Scientist: What surface does this minibinder cover on YdaF, the putative ribosomal N-acetyltransferase from an unclassified Pelotomaculum?

The target sequence is MMFSIEGFKLRQIEKSDLEKILNWRNSDRIRANMFSDHIITMEEHLAWYQRIKQAQNVRCNIFEYNKEPIGLVNFTEIDRKNSICFWGFYLGESKMLGTGLIMGYLGLNYAFNIVDIRKVYGQVFAFNLHSVNFFKKLGFMEEGRFRKHVIKNGVPEDVIFFGLFKEEWNRKKVALEKIVFEDNHS

The starting binder is MEEELREILDKLKELLEELKEAAEDGDPDEADDVLIDAEFYLVEFYEILESGDPTPSELSLFPQAIEVFKEILDVVQDFQKKRNGNARRQ

Folding the sequences together gives this model.
């Protein structure tokens, strides 16, 4: 009855993923909540892939279920001096409800245990209530609200800044593992 | 403690009805939002019990919260099945 996390994983982006990611990124649903309004061409997308493939301050991951890509989880602006990074994510053409929390769980575990930093931060349009709620539920704390900070579709929009420390996540995930996820076995 | 736990239980029951409405409307984004809220309230329920010294009466509320959450999951599963059927080429 609880959600099973079996079959879900994060893996490194591959060249073969690029067409699917582009279609997701250019979809109305995903684009509406991105900071850029721009429709991305395949040429731009390939250039982006080549840049991140070589970048030391970026980790770009596919969120997948039983080898089927269903979302993207990225860690950028990885700052080893301050031990912090920015994260961004979205679910693609999801046919499976309830996968967002699993994505967040795997993403934050990856950030704190594989990228191995002390703090993850993110930012989201205040009008993106789904993502605002998602950040809060994962235990993020609001650190600032930047009034009319980004022009989106010609309109100045508020941006909310969220942060989460490793020790805060380690406390939050215990309850999730015990009572929400099905394969949380003794 | 008991009043807080009962308030959360009532909220879970409200979320169950909201979820049924989202499913009837065919609104998967709203259904996911409701599900996330329900998961958070269940976590809060657990955390209140863990941080205190609950009476047997208070402890007995946890199975009730779990049962409501299981109903929420059943609605999610049914909604997901309908979405899969509509999307399939069968």
């Amino acid at each position: 009855m609880m959600f099973s996390i079996e079959g879900f994983k994060l893996r490194q982006i591959e060249k073969s993923d690029l067409e699917k990611i582009l279609n997701w990124r250019n979809s109305d649903r995903i684009r509406a909540n991105m900071f850029s309004d721009h429709i991305i061409t395949m040429e731009e997308h390939l250039a982006w892939y080549q840049r991140i493939k070589q970048a030391q301050n970026v980790r770009c991951n596919i969120f997948e279920y039983n080898k089927e890509p269903i979302g993207l989880v990225n860690f950028t602006e990885i700052d080893r001096k301050n031990s912090i990074c920015f994260w961004g994510f979205y679910l693609g053409e999801s046919k499976m409800l309830g996968t967002g929390l699993i994505m967040g769980y795997l993403g934050l575990n990856y950030a704190f245990n594989i990228v191995d930093i002390r703090k993850v931060y993110g930012q989201v349009f205040a009008f993106n209530l789904h993502s605002v709620n998602f950040f809060k539920k994962l235990g993020f704390m609001e650190e600032g609200r930047f009034r009319k900070h980004v022009i989106k579709n010609g309109v100045p929009e508020d941006v909310i800044f969220f942060g989460l420390f490793k020790e805060e996540w380690n406390r939050k995930k215990v309850a999730l593992e015990k009572i929400v996820f099905e394969d949380n076995h003794s | 403690m008991e009043e807080e736990l009962r308030e959360i239980l009532d909220k879970l029951k409200e979320l169950l009805e909201e979820l049924k409405e989202a499913a009837e409307d065919g609104d998967p984004d709203e259904a996911d939002d409701v599900l996330i809220d329900a998961e958070f309230y269940l976590v809060e329920f657990y955390e209140i019990l863990e941080s205190g010294d609950p009476t047997p009466s208070e402890l007995s509320l946890f199975p009730q919260a779990i049962e409501v959450f299981k109903e929420i999951l059943d609605v999610v599963q049914d909604f997901q099945k309908k979405r899969n059927g509509n999307a399939r080429r069968q």

Colleague: Its second and third helices cover a largely hydrophobic patch formed by the target's N-terminus, the loop around Leu97, and helices bearing His130, Lys137 and Ile179. All structures and binding changes here are computed, with no measurement to confirm them.

Scientist: What does changing the binder's Val43 to Gln do? It rests against the target's Ala175 and Leu176.

Colleague: It brings a large predicted loss, with no reliable binding arrangement. A longer, polar side chain probably suits this nonpolar spot poorly.

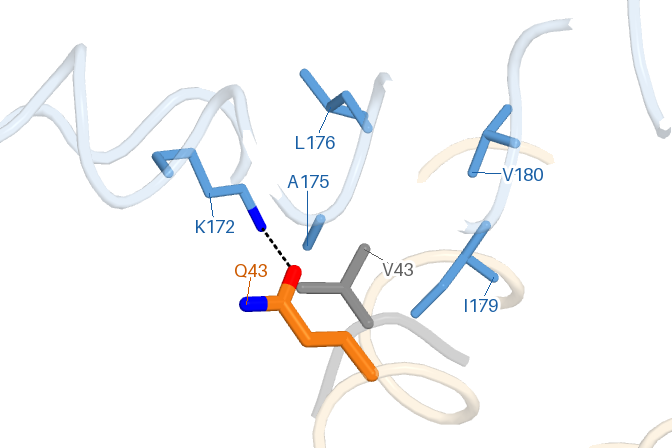
Val43 to Gln near target Ala175, Leu176 and Ile179, with the old side chain gray, the new one orange and target residues blue. These views use one predicted model apiece and draw its polar contacts as dashes; the discussion ignores those that don't recur across predictions.

Scientist: And Phe40 to Ile with Val76 to Ala? They contact the target's Lys137 and Leu97, respectively.

Colleague: The calculation disfavors this mutant. Ile40 still meets Lys137, but Ala76 only grazes Leu97, and the binder's Asp37 loses its hydrogen bond to Asn133. Either smaller side chain could be responsible.

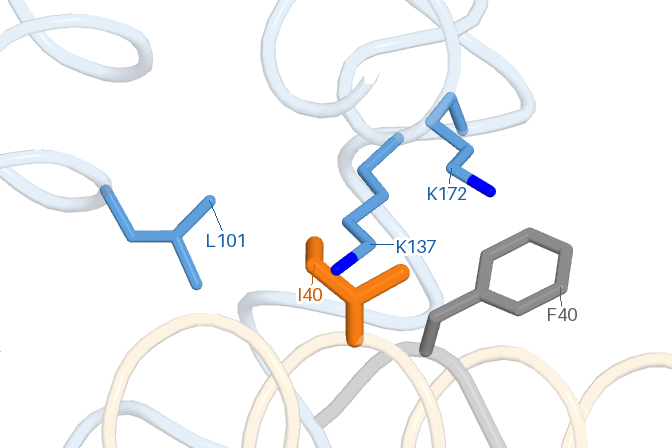
Phe40 to Ile beside target Leu101, Lys137 and Lys172.

Scientist: What about Ile66 to Arg, in the third helix? The isoleucine just brushes the target's Met2.

Colleague: Predicted binding is essentially unchanged, and the parent sequence stays. Arginine only skims Met2 and Ile179, suggesting a peripheral position.

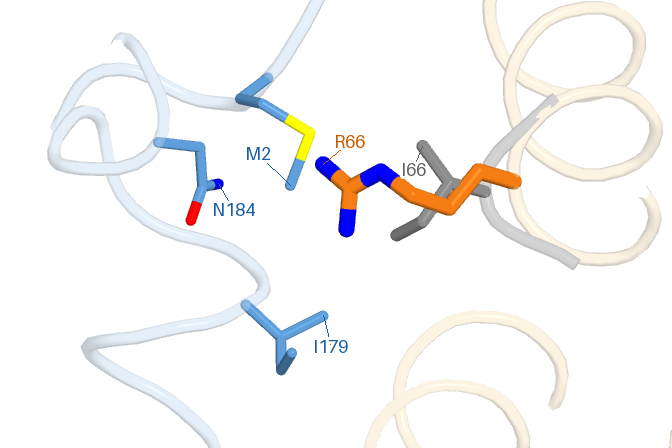
Ile66 to Arg near target Met2, Ile179 and Asn184.

Scientist: Asp33 lies against the target's His130 and hydrogen-bonds to it. How does Asp33 to Ala fare?

Colleague: That is a predicted gain, making this the parent sequence. Alanine keeps the contact, while the binder's Glu30 takes over the hydrogen bond. Perhaps the histidine keeps a partner without a carboxylate being buried against it.

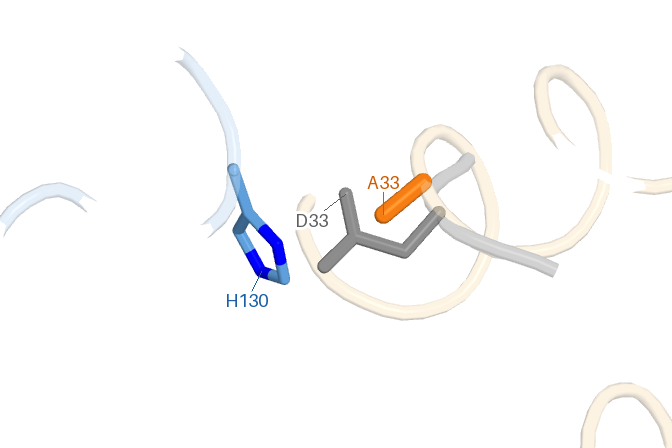
Asp33 to Ala beside target His130.

Scientist: Suppose we combine Glu4 to Lys, Tyr41 to Asp and Val76 to Ala. Glu4 has no lasting target contact, Tyr41 grazes Lys137, and Val76 meets Leu97.

Colleague: The result is a predicted loss. Lys4 stays uninvolved, and Asp41 forms a salt bridge with Lys137. However, Ala76 hardly reaches Leu97, and the binder's Gln80 and Arg83 lose contact with it. A looser hold on that loop may outweigh the new charge pair.

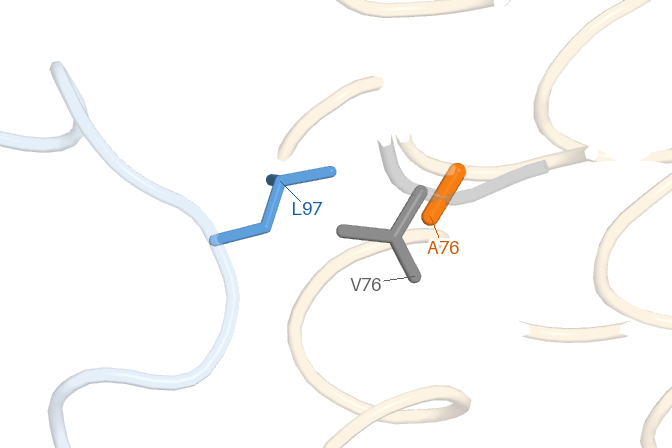
Val76 to Ala beside target Leu97.

Scientist: How about Asp37 to Ser with Glu39 to Ala? Asp37 hydrogen-bonds to the target's Asn133, and Glu39 lies against Phe3, Leu101 and Val180.

Colleague: The calculation favors the pair, and both carry forward. Ser37 keeps the hydrogen bond and Ala39 touches Val180. The binder's Leu35 now reaches Gly98, and its Ile36 reaches Gly100 and Leu101. Removing charge from hydrophobic surroundings plausibly lets the helix settle closer, though neither substitution is isolated.

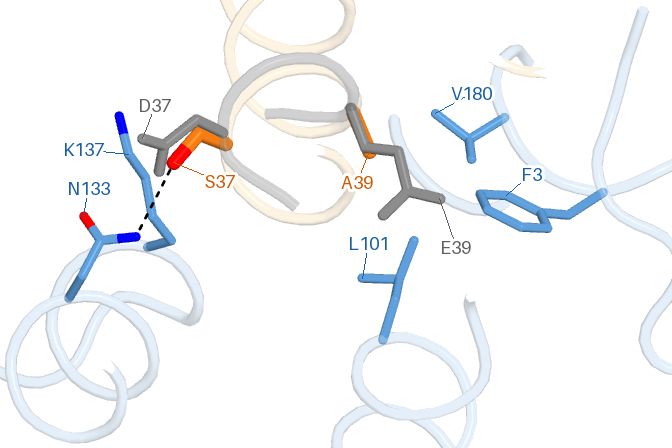
Asp37 to Ser and Glu39 to Ala among target Phe3, Leu101, Asn133, Lys137 and Val180.

Scientist: What happens with Tyr41 to Asp alone, replacing that glancing contact with Lys137?

Colleague: It gives a predicted loss. The salt bridge forms, but the binder's Leu35 leaves Gly98, and its Arg83 lets go of Lys95 and Leu97. An exposed charge pair may be worth too little to compensate.

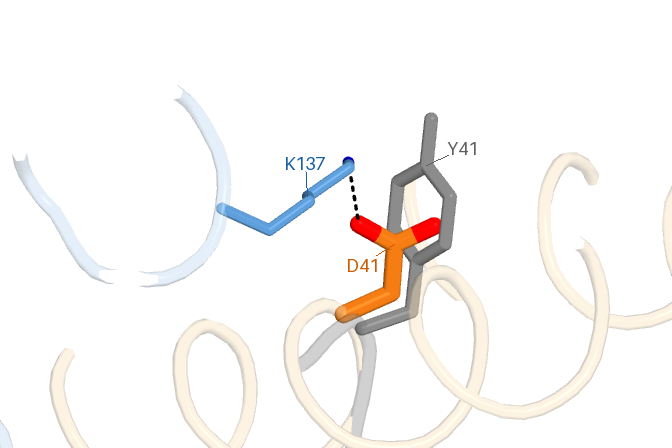
Tyr41 to Asp beside target Lys137.

Scientist: Take Leu42 to Arg with Val43 to Asn. Both touch the target's Ile179, and Val43 also meets Ala175 and Leu176.

Colleague: This mutant is strongly disfavored by the calculation and has no dependable placement. As with Gln43, polar groups facing this hydrophobic helix are the likely trouble, although Arg42's share is unknown.

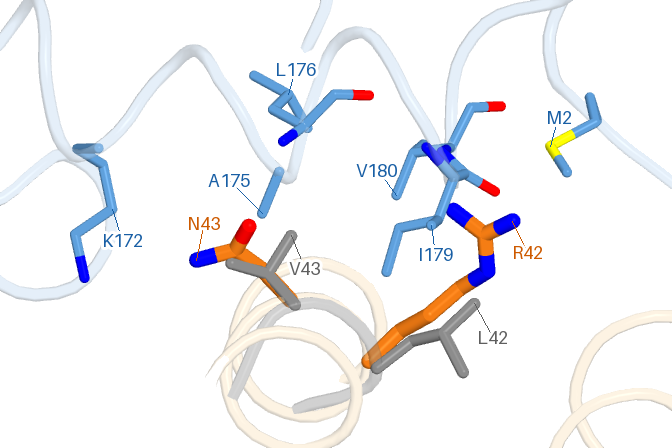
Leu42 to Arg and Val43 to Asn, overlaid on the parent's pose near target Ala175, Leu176 and Ile179.

Scientist: And Phe40 to Trp with Glu47 to Asp? Phe40 now nestles among the target's Leu101, Lys137, Leu138, Lys172 and Leu176, while Glu47 touches Ala175.

Colleague: A large loss is predicted. Tryptophan keeps the same neighbors, Asp47 nearly loses Ala175, and the binder's Arg83 leaves Leu97. The bigger ring may strain the fit, but these contacts don't settle the cause.

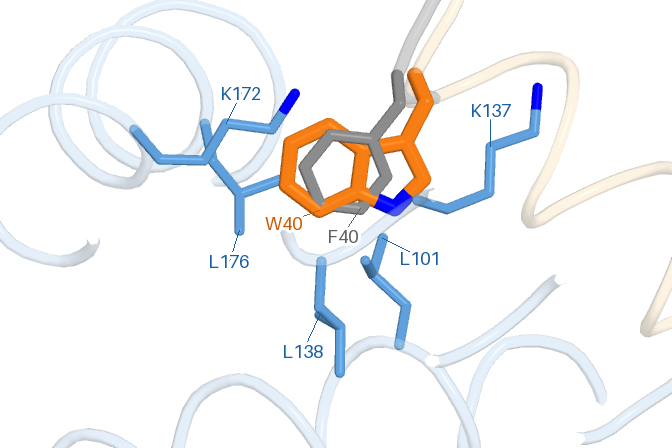
Phe40 to Trp among target Leu101, Lys137, Leu138, Lys172 and Leu176.

Scientist: Asp32 hydrogen-bonds to the backbone of the target's Gly98. What does Asp32 to Ser do?

Colleague: The calculation strongly disfavors it. Serine keeps that bond and touches Leu97, while the binder's Phe40 loses Lys172 and its Arg83 loses Lys95 and Leu97. A carboxylate may anchor the loop better, though the contacts hardly explain so large a drop.

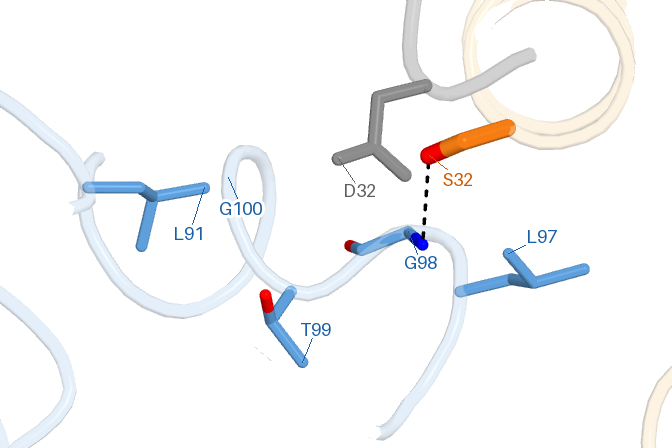
Asp32 to Ser near target Leu97, Gly98, Thr99 and Gly100.

Scientist: Consider Leu35 to Arg with Leu73 to Gln. Leu35 contacts the target's Phe3 and Gly98, and Leu73 covers Met1, Met2 and Phe3.

Colleague: Here the predicted loss is large, and no trustworthy complex emerges. Together the substitutions probably strip the hydrophobic cover from Phe3.

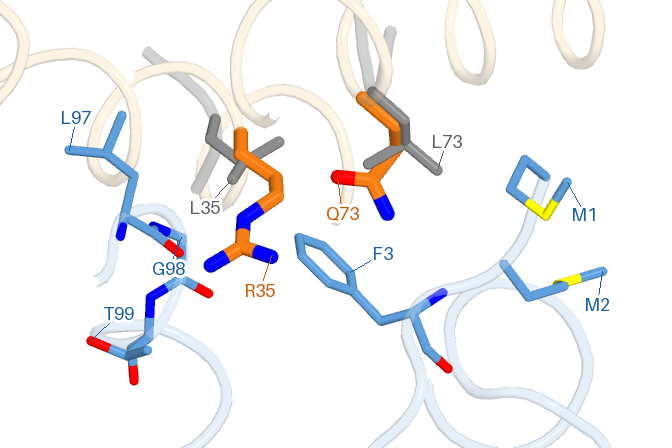
Leu35 to Arg and Leu73 to Gln, overlaid on the parent's pose near target Met1, Met2, Phe3 and Gly98.

Scientist: What about Asp32 to Tyr, Tyr41 to Phe and Asn84 to Leu? Asp32 bonds to the target's Gly98, while the others lightly touch Lys137 and Lys95, respectively.

Colleague: They are heavily disfavored by the calculation, which leaves the binder's placement uncertain. A bulky ring replacing the Asp32 anchor is a plausible cause, but the effects can't be separated.

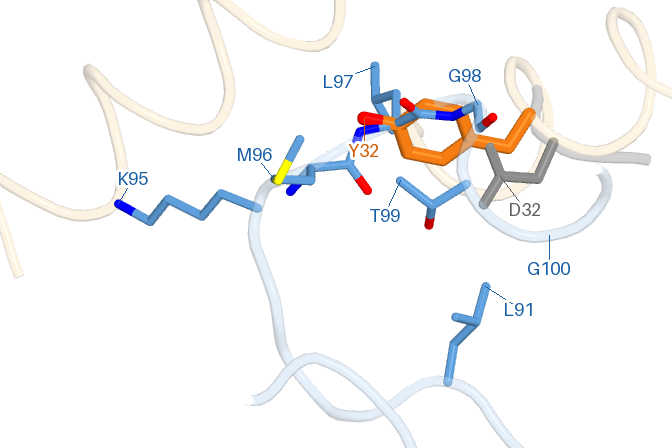
Asp32 to Tyr, overlaid on the parent's pose near target Leu97, Gly98 and Gly100.

Scientist: And Ala39 to Leu with Tyr41 to His? Ala39 meets the target's Val180, and Tyr41 skims Lys137.

Colleague: That mutant shows a large predicted loss. Leu39 adds Met2 and Phe3, and His41 has no stable partner. The binder shifts, breaking the links from its Asp29 to Arg29, Glu30 to His130 and Asp32 to Gly98. Leucine may act as a wedge.

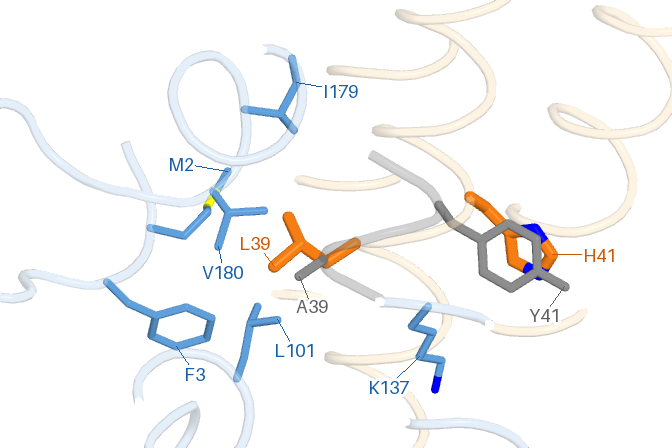
Ala39 to Leu and Tyr41 to His near target Met2, Phe3, Lys137 and Val180.

Scientist: How do Asp32 to Ser, Phe40 to Leu and Arg88 to Ala fare together? Asp32 holds the target's Gly98, Phe40 fills the pocket by Leu101, and Arg88 has no regular partner.

Colleague: They produce a predicted loss. Ser32 keeps its bond and Ala88 stays uninvolved. Leu40 retains only Leu101 and Lys137, probably underfilling the pocket. The binder's Glu44 gains a salt bridge to Lys137, but why this is milder than Ser32 alone is unclear.

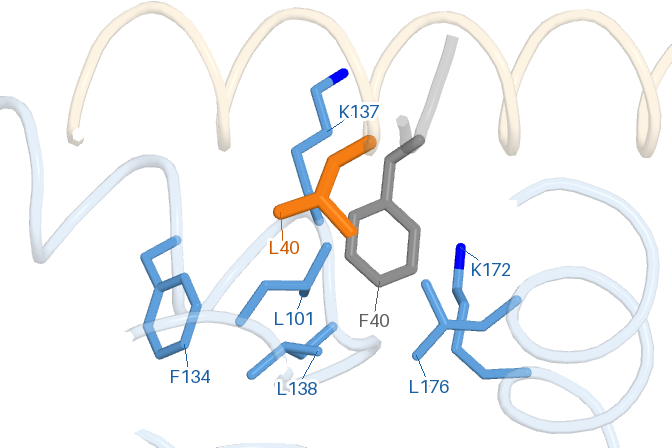
Phe40 to Leu among target Leu101, Phe134, Lys137, Leu138, Lys172 and Leu176.

Scientist: Suppose we pair Asp29 to Leu with Phe79 to Trp. The binder's Asp29 forms a salt bridge with the target's Arg29, and Phe79 lies against Leu97.

Colleague: The calculation is strongly against it. Leu29 touches His130 instead, Trp79 still meets Leu97, and the binder's Arg83 loses its hydrogen bond to Ser94's backbone. Either the missing charge or the larger ring could matter.

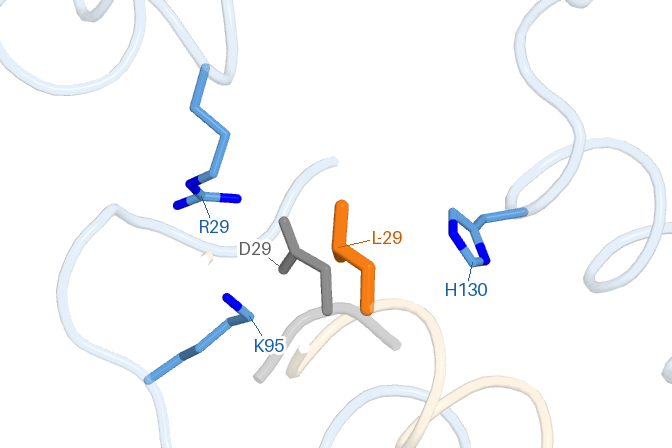
Asp29 to Leu near target Arg29, Lys95 and His130.

Scientist: What about Ala39 to Met alone, where alanine touches the target's Val180?

Colleague: It is disfavored by the calculation. Methionine adds Phe3 and Leu101, but the binder's Asp29 loses Arg29, and its Glu30 and Ala33 lose His130. As with leucine, bulk here seems to lever the start of the helix away.

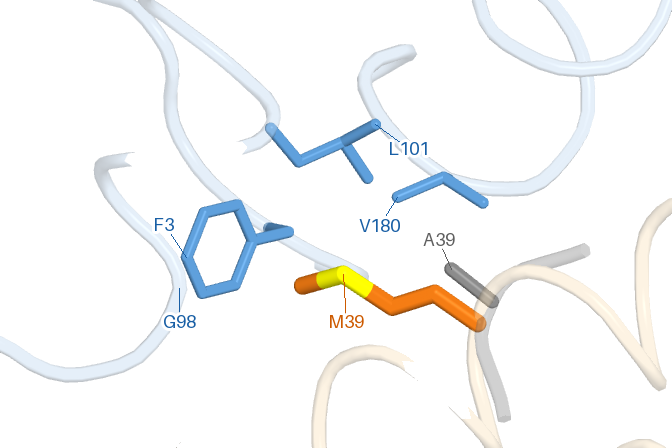
Ala39 to Met among target Phe3, Gly98, Leu101 and Val180.

Scientist: And Pro28 to Ile, Tyr41 to Asp and Val76 to Ala? Pro28 grazes the target's Leu97, Tyr41 grazes Lys137, and Val76 rests on Leu97.

Colleague: This is a predicted gain, and all three enter the parent sequence. Ile28 lies along Ser94, Lys95 and Leu97, Asp41 pairs with Lys137, and Ala76 lightly touches Met2 and Leu97. Asp41 and Ala76 previously appeared in disfavored mutants, so Ile28's hold on the loop may make the difference, though it is never tested alone.

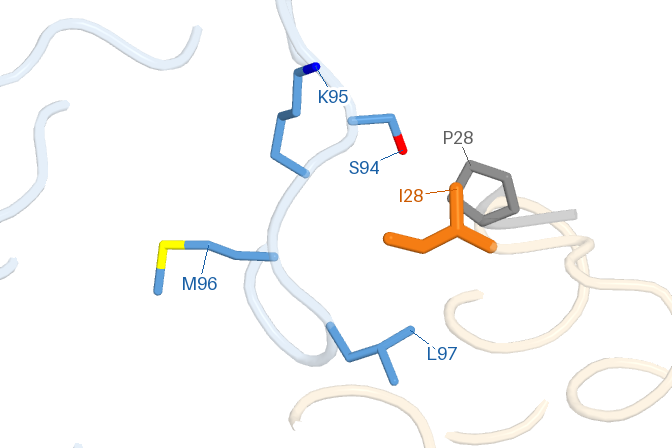
Pro28 to Ile beside target Ser94, Lys95, Met96 and Leu97.

Scientist: What does Phe40 to Leu do alone? The ring still sits among the target's Leu101, Lys137, Leu138, Lys172 and Leu176.

Colleague: It causes a large predicted loss, with no convincing bound position. Leucine likely cannot replace the ring's broad surface.

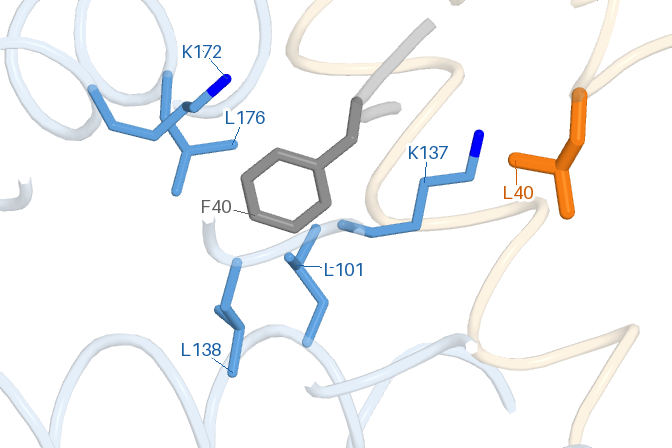
Phe40 to Leu, overlaid on the parent's pose among target Leu101, Lys137, Leu138, Lys172 and Leu176.

Scientist: Which design comes out best?

Colleague: The one carrying Ile28, Ala33, Ser37, Ala39, Asp41 and Ala76. It shows a large predicted gain over the start, with a confidently modelled interface.

Its sequence is MEEELREILDKLKELLEELKEAAEDGDIDEADAVLISAAFDLVEFYEILESGDPTPSELSLFPQAIEVFKEILDVAQDFQKKRNGNARRQ

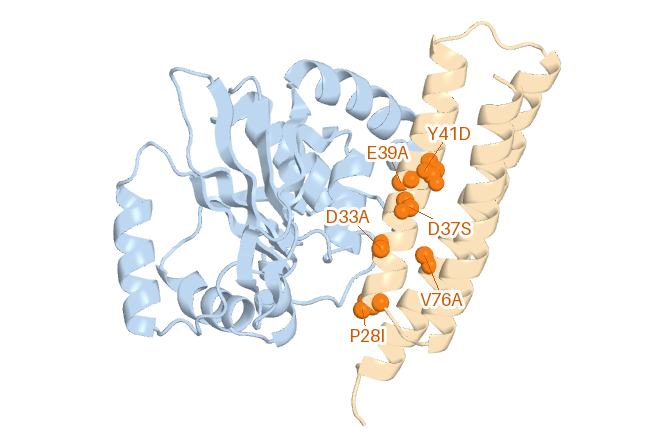
The whole final complex, with the target pale blue, the binder pale orange and side chains that differ from the start as orange spheres.

Scientist: So what does this target want from a binder?

Colleague: The predictions favor a hydrophobic center: the binder's Phe40 in the pocket by Leu101, Leu42 and Val43 against the Ile179 helix, and Leu35 and Leu73 over Phe3. They favor alanine at binder positions 33 and 39, and Ile28, in its combination, along the Leu97 loop. Around that center, the binder's Asp32 bonds to the backbone of Gly98 and Gly100, Glu30 to His130, and Ser37 to Asn133.

They disfavor mutants that make the center polar, resize Phe40, enlarge Ala39 or replace Asp32. Nor is an added salt bridge or extra contact enough for a predicted gain when contacts elsewhere give way.